Client: The target is a GntR family transcriptional regulator from Actinomycetes.

Target sequence: MSFLEDGGPIFAQIADELANQIADGTVGEGERVASSNELASFYRVNPATAARSLTVLADEGLVEKRRGVGMFVAQGARERLVLARRRRFAERYVRPLTVEAARLGIGRDELLDLVREELDSAEVTAGPAGGAA

Starting minibinder: MSRRFRRIRREMSRFFRRLADENREYVTEENARNFPDFVESAEEELRRARSIEELVEAFKAIVEALIIVADQLDDEQEEDIRRRGRRFLRRLLR

Co-folded model of the target and the binder:
């Protein structure tokens, strides 16, 4: 699961998954986002939890209500979301990495080598299917 | 859990249910079937709070969620609901 965190509030986890769909283009700008009823059914959560996940996206300016029709991905939402995620990338992924490295006694140069090896491995393993995308 | 906490939670639940009832007519037919379940589940969110701070955040969240579910509200109606919620919180917490 992309950005869902263990132990976080379920509504936030659903919001993160919806945001992932916006970020990767699964739901494009101007397209309709699943309704609270559809989200409640799909994730098997209560209606308030489903609606609350949509408020998270709306508060971030990623979706907007079209009165009586539904919620839609806002213009420019994908670009704003990607830029925001790049800004937070260090806190979400790099800081936990360095904390664990420190716990295990992995020094700076070794850590950088491990990251470099993973990047090189991903290019080889991904091949035409992953790396070409 | 203190008597003040339980009183505030009960007042928030009562206010929310009244607010939801007053705005039921702005729920599309698509959303109307599940509206009672939405109201009950929103009150459950208040019951899960363990502090005044959590109650306030949950209350603000369910007011915004009501605005999402009552999808026929116009901008002025949405702002009125928000204003009523803010005024209620000021009165309740003073």
């Amino acid at each position: 699961m992309s950005f869902l965190e263990d132990g976080g509030p379920i509504f936030a986890q659903i919001a993160d998954e919806l945001a992932n769909q916006i970020a990767d283009g699964t739901v494009g700008e101007g397209e309709r986002v699943a309704s609270s009823n559809e989200l409640a059914s799909f994730y098997r959560v209560n209606p308030a939890t489903a609606a609350r996940s949509l408020t998270v996206l709306a508060d971030e300016g990623l979706v907007e209500k079209r009165r009586g029709v539904g919620m839609f991905v806002a213009q420019g939402a994908r670009e704003r979301l990607v830029l925001a995620r790049r800004r937070r990338f260090a806190e979400r992924y790099v800081r936990p990495l360095t904390v664990e490295a420190a716990r295990l006694g992995i020094g700076r140069d070794e850590l950088l080598d491990l990251v470099r090896e993973e990047l090189d491995s991903a290019e080889v393993t991904a091949g035409p299917a992953g790396g070409a995308a | 859990m203190s008597r003040r906490f339980r009183r505030i939670r009960r007042e928030m639940s009562r206010f929310f249910r009244r607010l939801a009832d007053e705005n039921r007519e702005y729920v599309t037919e698509e959303n109307a079937r599940n509206f009672p379940d939405f109201v009950e589940s929103a009150e459950e969110e208040l019951r899960r709070a363990r502090s005044i701070e959590e109650l306030v955040e949950a209350f603000k969240a369910i007011v915004e969620a009501l605005i999402i579910v009552a999808d026929q509200l116009d901008d002025e109606q949405e702002e009125d609901i928000r204003r009523r919620g803010r005024r209620f919180l000021r009165r309740l917490l003073r």

Consultant: Every structure and outcome we discuss is a computed prediction, and none comes from measurement.

Client: The first variant puts N34Q into the binder. What does it do?

Consultant: The binder's Asn34, in a loop, rests against the target's Asn37 and hydrogen-bonds to it. The variant is level with the starting design by the score, so the start remains our baseline. The longer glutamine keeps the packing but loses the hydrogen bond, which suggests that this bond is dispensable.

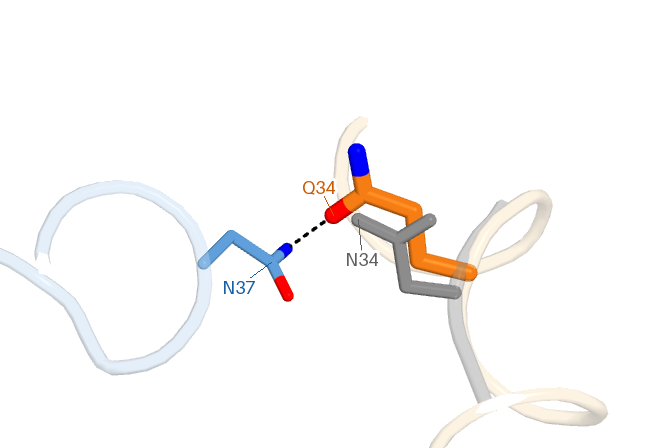
N34Q beside the target's Asn37, with the old side chain in gray, the new one in orange and target residues in blue. Here and below, any dashes link polar atoms that lie close in one sampled model; the discussion ignores those that don't recur across predictions.

Client: What about N34T together with L73Y?

Consultant: Besides the contact with the target's Asn37, this involves the binder's loop residue Leu73, whose backbone hydrogen-bonds to the target's Lys65. The pair is inferior by the score and is dropped. No reliable bound arrangement emerges, so I cannot say whether the branched threonine or the bulky tyrosine is responsible.

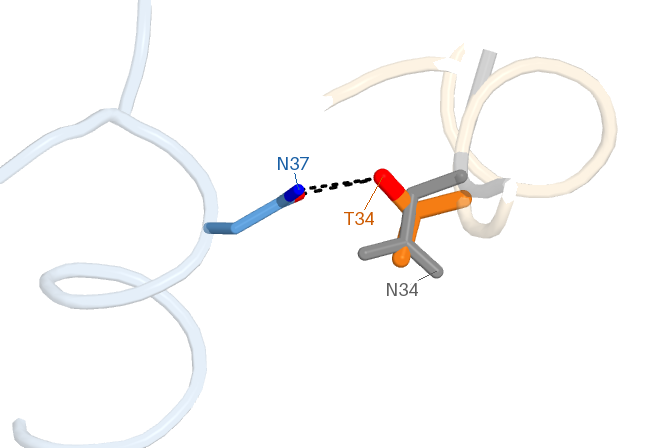
N34T next to the target's Asn37.

Client: And S41V with E64Y?

Consultant: In binder helix 2, Ser41 touches the target's Asn46 and hydrogen-bonds to the backbone of its Ala48. In helix 3, Glu64 lies against the target's Thr55. By the score this variant is far inferior, and its placement is uncertain. Valine lacks the hydroxyl for that hydrogen bond, a plausible cost, though the tyrosine may also contribute.

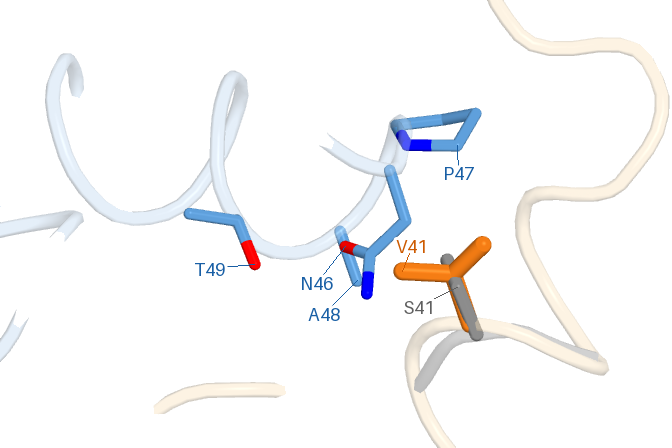
S41V laid onto the baseline's pose, with the target's Asn46, Pro47, Ala48 and Thr49.

Client: How do D71Y and E78Y fare together?

Consultant: The binder's loop residue Asp71 shares a backbone-to-backbone hydrogen bond with the target's Gly68, while Glu78 in helix 4 forms a salt bridge with the target's Lys65. The result is far inferior by the score, with no dependable model of the complex. Losing the charge pair may matter, as may fitting in two large rings.

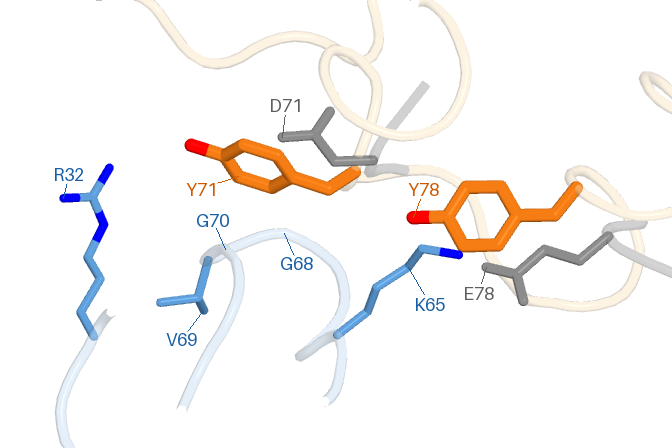
D71Y and E78Y among the target's Arg32, Lys65, Gly68, Val69 and Gly70.

Client: What happens with T28S and I62L?

Consultant: Thr28, in a binder loop, touches the target's Gly68, and Ile62 in helix 3 has no lasting target contact. This variant is superior by the score and becomes the baseline. Ser28 lets go of the target, while Leu62 settles against the target's Arg52. The backbone hydrogen bond to the target's Lys65 passes from the binder's Leu73 to its Ile67, and the binder's Asn31 loses its hydrogen bond to the target's Asn37. Leucine may suit both the helix and arginine's hydrocarbon stem, but neither mutation is tested alone.

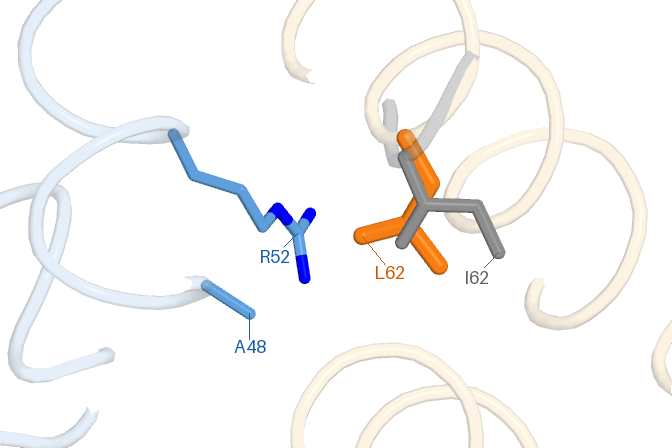
I62L with the target's Ala48 and Arg52.

Client: What does F38A do to that baseline?

Consultant: Phe38, in binder helix 2, lays its ring across the target's Pro47, Ala48 and Ala51. Alanine proves far inferior by the score, and the binder cannot be placed with confidence. A methyl group probably leaves much of this small nonpolar patch uncovered.

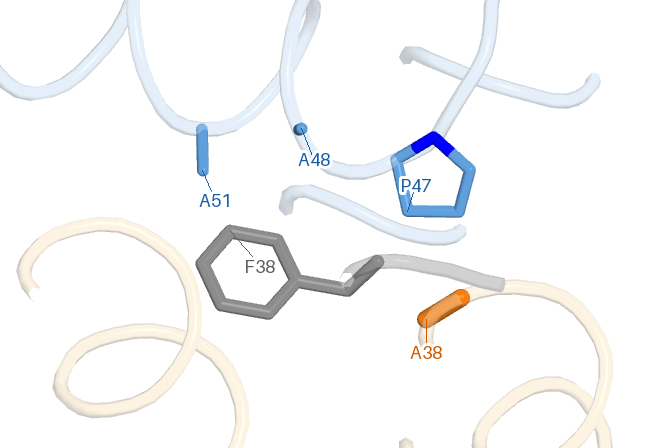
F38A facing the target's Pro47, Ala48 and Ala51.

Client: And N31Y combined with A65L?

Consultant: The binder's loop residue Asn31 now only grazes the target's Asn37, and Ala65 in helix 3 sits against the target's Ala51. The score marks this variant as far inferior, and no trustworthy pose results. Two facing alanines suggest a tight fit that leucine would crowd, although the tyrosine could be at fault too.

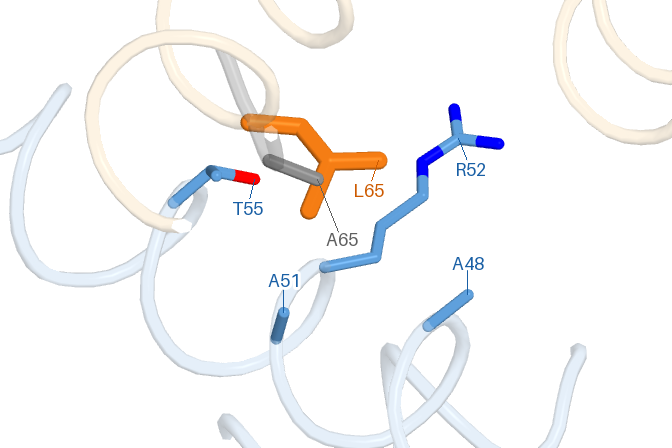
A65L with the target's Ala48, Ala51, Arg52 and Thr55.

Client: What about F35H?

Consultant: Phe35, in binder helix 2, makes no persistent contact with the target. Histidine there is far inferior by the score and leaves the docking unresolved. Direct contacts do not explain this. Perhaps the phenylalanine supports the binder's own fold in a way that a more polar ring cannot.

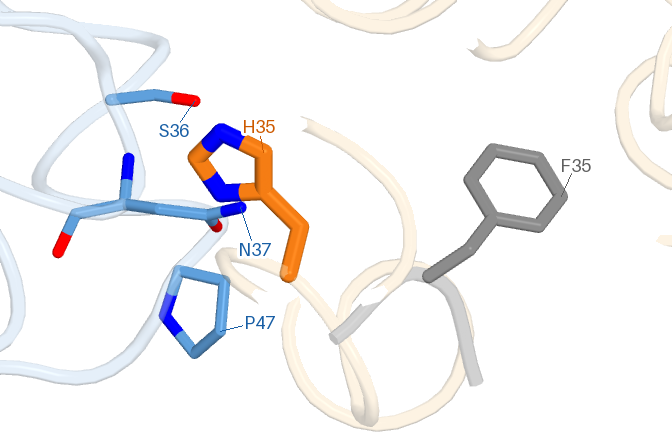
F35H superimposed on the baseline's pose, with the target's Ser36, Asn37 and Pro47.

Client: How does A61G turn out?

Consultant: Ala61, in binder helix 3, presses against the target's Arg52. The variant is superior by the score, so A61G joins T28S and I62L in the baseline. Gly61 only brushes the target's Arg52 and Thr55, while the binder's Ala65 gains packing against that arginine. Glycine usually costs helix stability, but removing the methyl group may let the arginine settle more comfortably along the helix.

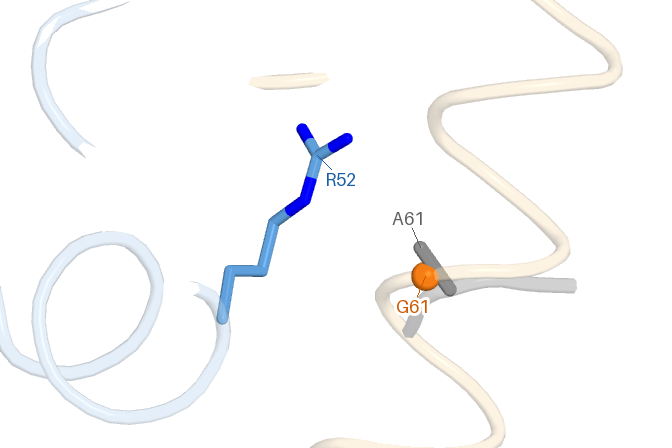
A61G beside the target's Arg52.

Client: What comes of N34D with A58I?

Consultant: The binder's Asn34 still touches and hydrogen-bonds to the target's Asn37, and Ala58 in helix 3 just reaches the target's Arg52. This combination comes out inferior by the score. Asp34 keeps both interactions and Ile58 stays marginal, so the contacts offer no explanation. The added charge could be unfavorable, or the branched isoleucine could suit the helix less well.

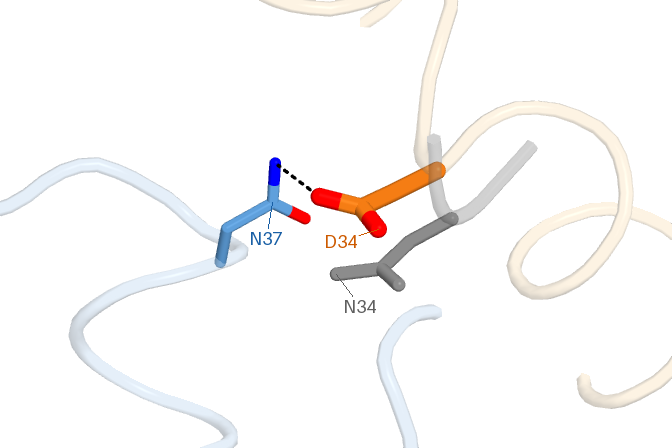
N34D alongside the target's Asn37.

Client: And F38I?

Consultant: This replaces the binder ring that covers the target's Pro47, Ala48 and Ala51. By the score it is far inferior, with no convincing bound structure. Isoleucine is strongly nonpolar, so the patch seems to need phenylalanine's reach or flat shape as well as its hydrophobicity.

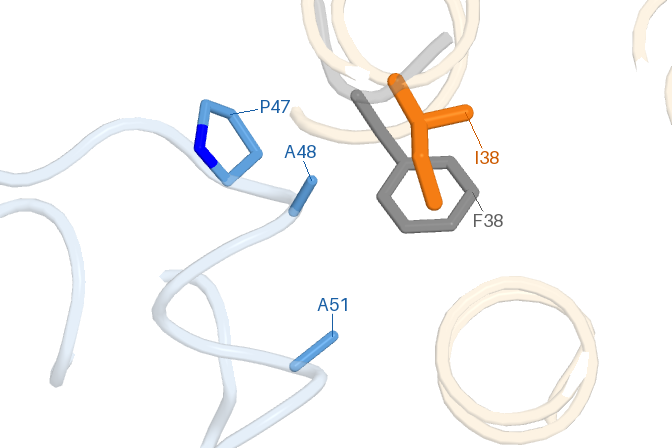
F38I opposite the target's Pro47, Ala48 and Ala51.

Client: What does R48N change?

Consultant: Arg48, in binder helix 2, skims the target's Asn46 and Thr49. The score is essentially unchanged, and the baseline stands. Asn48 has no consistent target contact. The binder's Leu73 regains its backbone bond to the target's Lys65, while its Glu45 and Ile68 stop packing against the target's Ala48 and Thr55, respectively. The arginine appears to be peripheral.

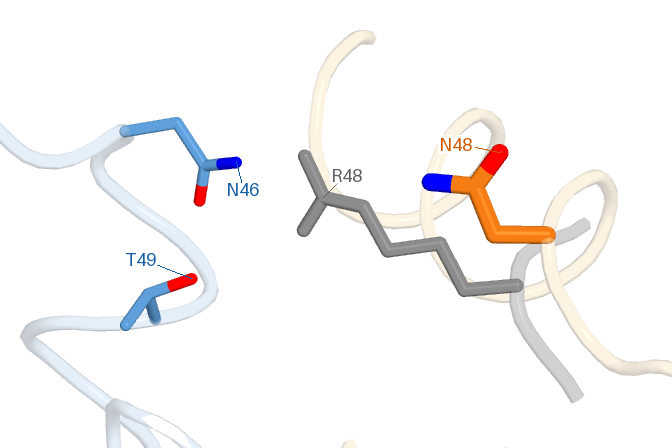
R48N near the target's Asn46 and Thr49.

Client: How about F38L plus E78Y?

Consultant: The binder's Phe38 covers the nonpolar patch around the target's Pro47, and its Glu78 pairs with the target's Lys65. Replacing both gives a variant far inferior by the score, whose position on the target is unclear. That fits the earlier losses involving these positions, but it does not show how leucine alone would fare.

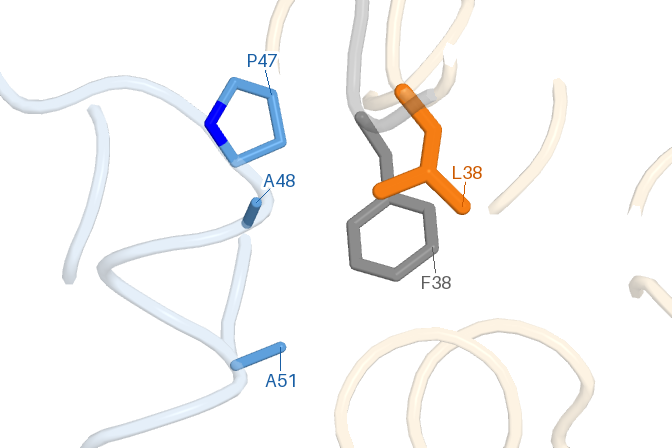
F38L with the target's Pro47, Ala48 and Ala51.

Client: What about E57W and E78D?

Consultant: Glu57, in binder helix 3, makes only glancing contact with the target's Arg52, and Glu78 supplies the salt bridge to the target's Lys65. The variant roughly ties with the baseline by the score and is not kept. Trp57 reaches the target's Phe11, and Asp78 preserves the salt bridge, so a shorter acid seems adequate. The binder's Leu73 also recovers its backbone bond to that lysine.

Meanwhile, the binder's Glu45 gives up its hydrogen bonds to the target's Thr49 and shifts its packing from the target's Ala48 to Arg52. The binder's Glu30 also comes near the like-charged Glu38 of the target. Gains and losses may simply cancel.

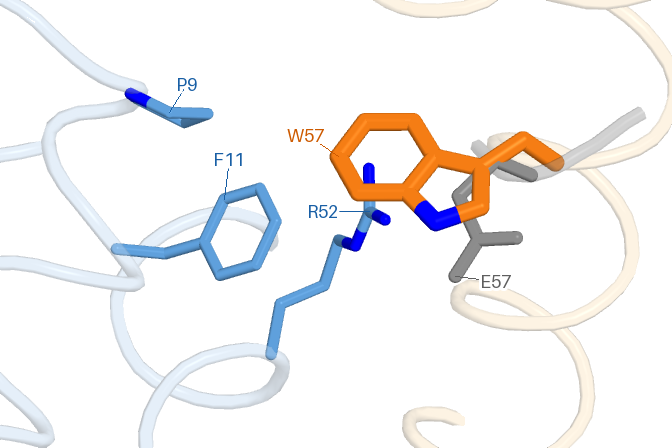
E57W with the target's Pro9, Phe11 and Arg52.

Client: And L73Q?

Consultant: The binder's loop residue Leu73 lightly touches the target's Lys65 and Arg67. Glutamine is neither superior nor inferior by the score, so leucine stays. Gln73 makes the same faint contacts, and the binder's Glu45 loses its packing against the target's Ala48. A nonpolar side chain is apparently unnecessary here.

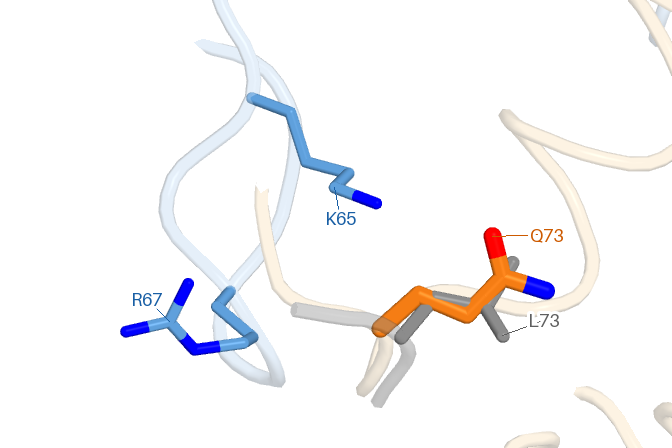
L73Q beside the target's Lys65 and Arg67.

Client: What do D71M and Q72N do?

Consultant: In that same binder loop, Asp71 has its backbone bond to the target's Gly68, and Gln72 grazes the target's Arg67. By the score the variant is on a par with the baseline, which is retained. The new methionine keeps that bond, adds a backbone hydrogen bond to the target's Lys65, and lies against the target's Lys65, Gly68, Gly70 and Met71. The binder's Asn72 brushes the target's Arg67 and Gly68, and its Asp74 packs against that arginine.

Elsewhere, the binder's Glu30 hydrogen-bonds to the target's Ser35 but approaches the target's Glu38. That repulsion may offset the gains, and a larger contact area evidently need not improve the prediction.

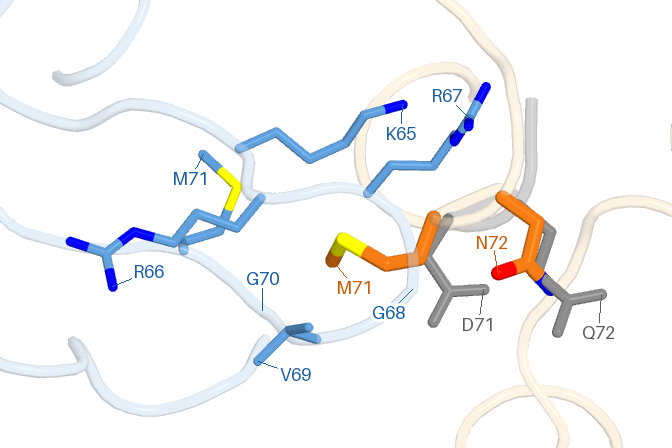
D71M and Q72N along the target's stretch from Lys65 to Met71.

Client: Which design is best overall?

Consultant: The one carrying T28S, A61G and I62L. It is far superior to the start by the score, and its interface is predicted with confidence.

Final sequence: MSRRFRRIRREMSRFFRRLADENREYVSEENARNFPDFVESAEEELRRARSIEELVEAFKGLVEALIIVADQLDDEQEEDIRRRGRRFLRRLLR

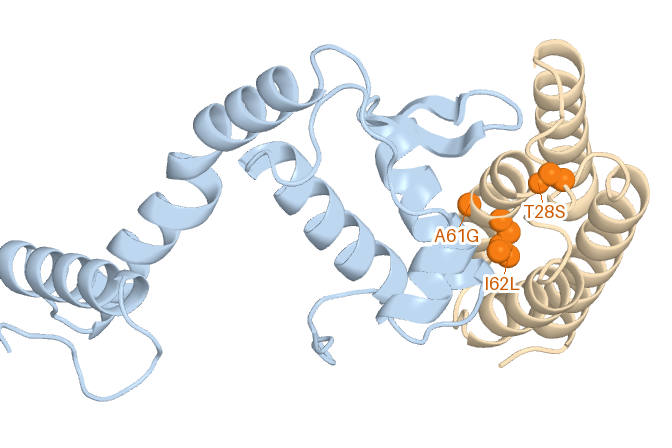
The whole final complex, with the target in pale blue, the binder in pale orange and side chains that differ from the start as orange spheres.

Client: So what does this target want from a binder?

Consultant: The predictions favor phenylalanine at binder position 38, over the target's Pro47, Ala48 and Ala51, and another at 35, probably for internal support. Near the target's Ala51 and Arg52, they favor a closely fitting helix with glycine at 61, leucine at 62 and alanine at 65, though only the glycine is tested alone. Along that helix, Glu64 meets the target's Thr55, and the nonpolar Ile68 covers the target's Leu54 and Thr55.

Polar contacts surround this center in the model. The binder's Ser41 hydrogen-bonds to the backbone of the target's Ala48, and its Glu45 bonds to the target's Thr49 and forms a salt bridge with the target's Arg52. An acid at binder position 78 pairs with the target's Lys65, and the binder's Asn34 meets the target's Asn37, where glutamine serves about as well. The backbones of binder residues Glu30, Ile67 and Asp71 bond to the target's Asn37, Lys65 and Gly68, respectively.

The predictions disfavor smaller aliphatic residues at 38 and histidine at 35. Less certainly, because the evidence comes from paired mutations, they disfavor bulk at 65 and the loss of the hydroxyl at 41 or the charge at 78. Variants with extra packing at 57 or 71 bring no net predicted benefit.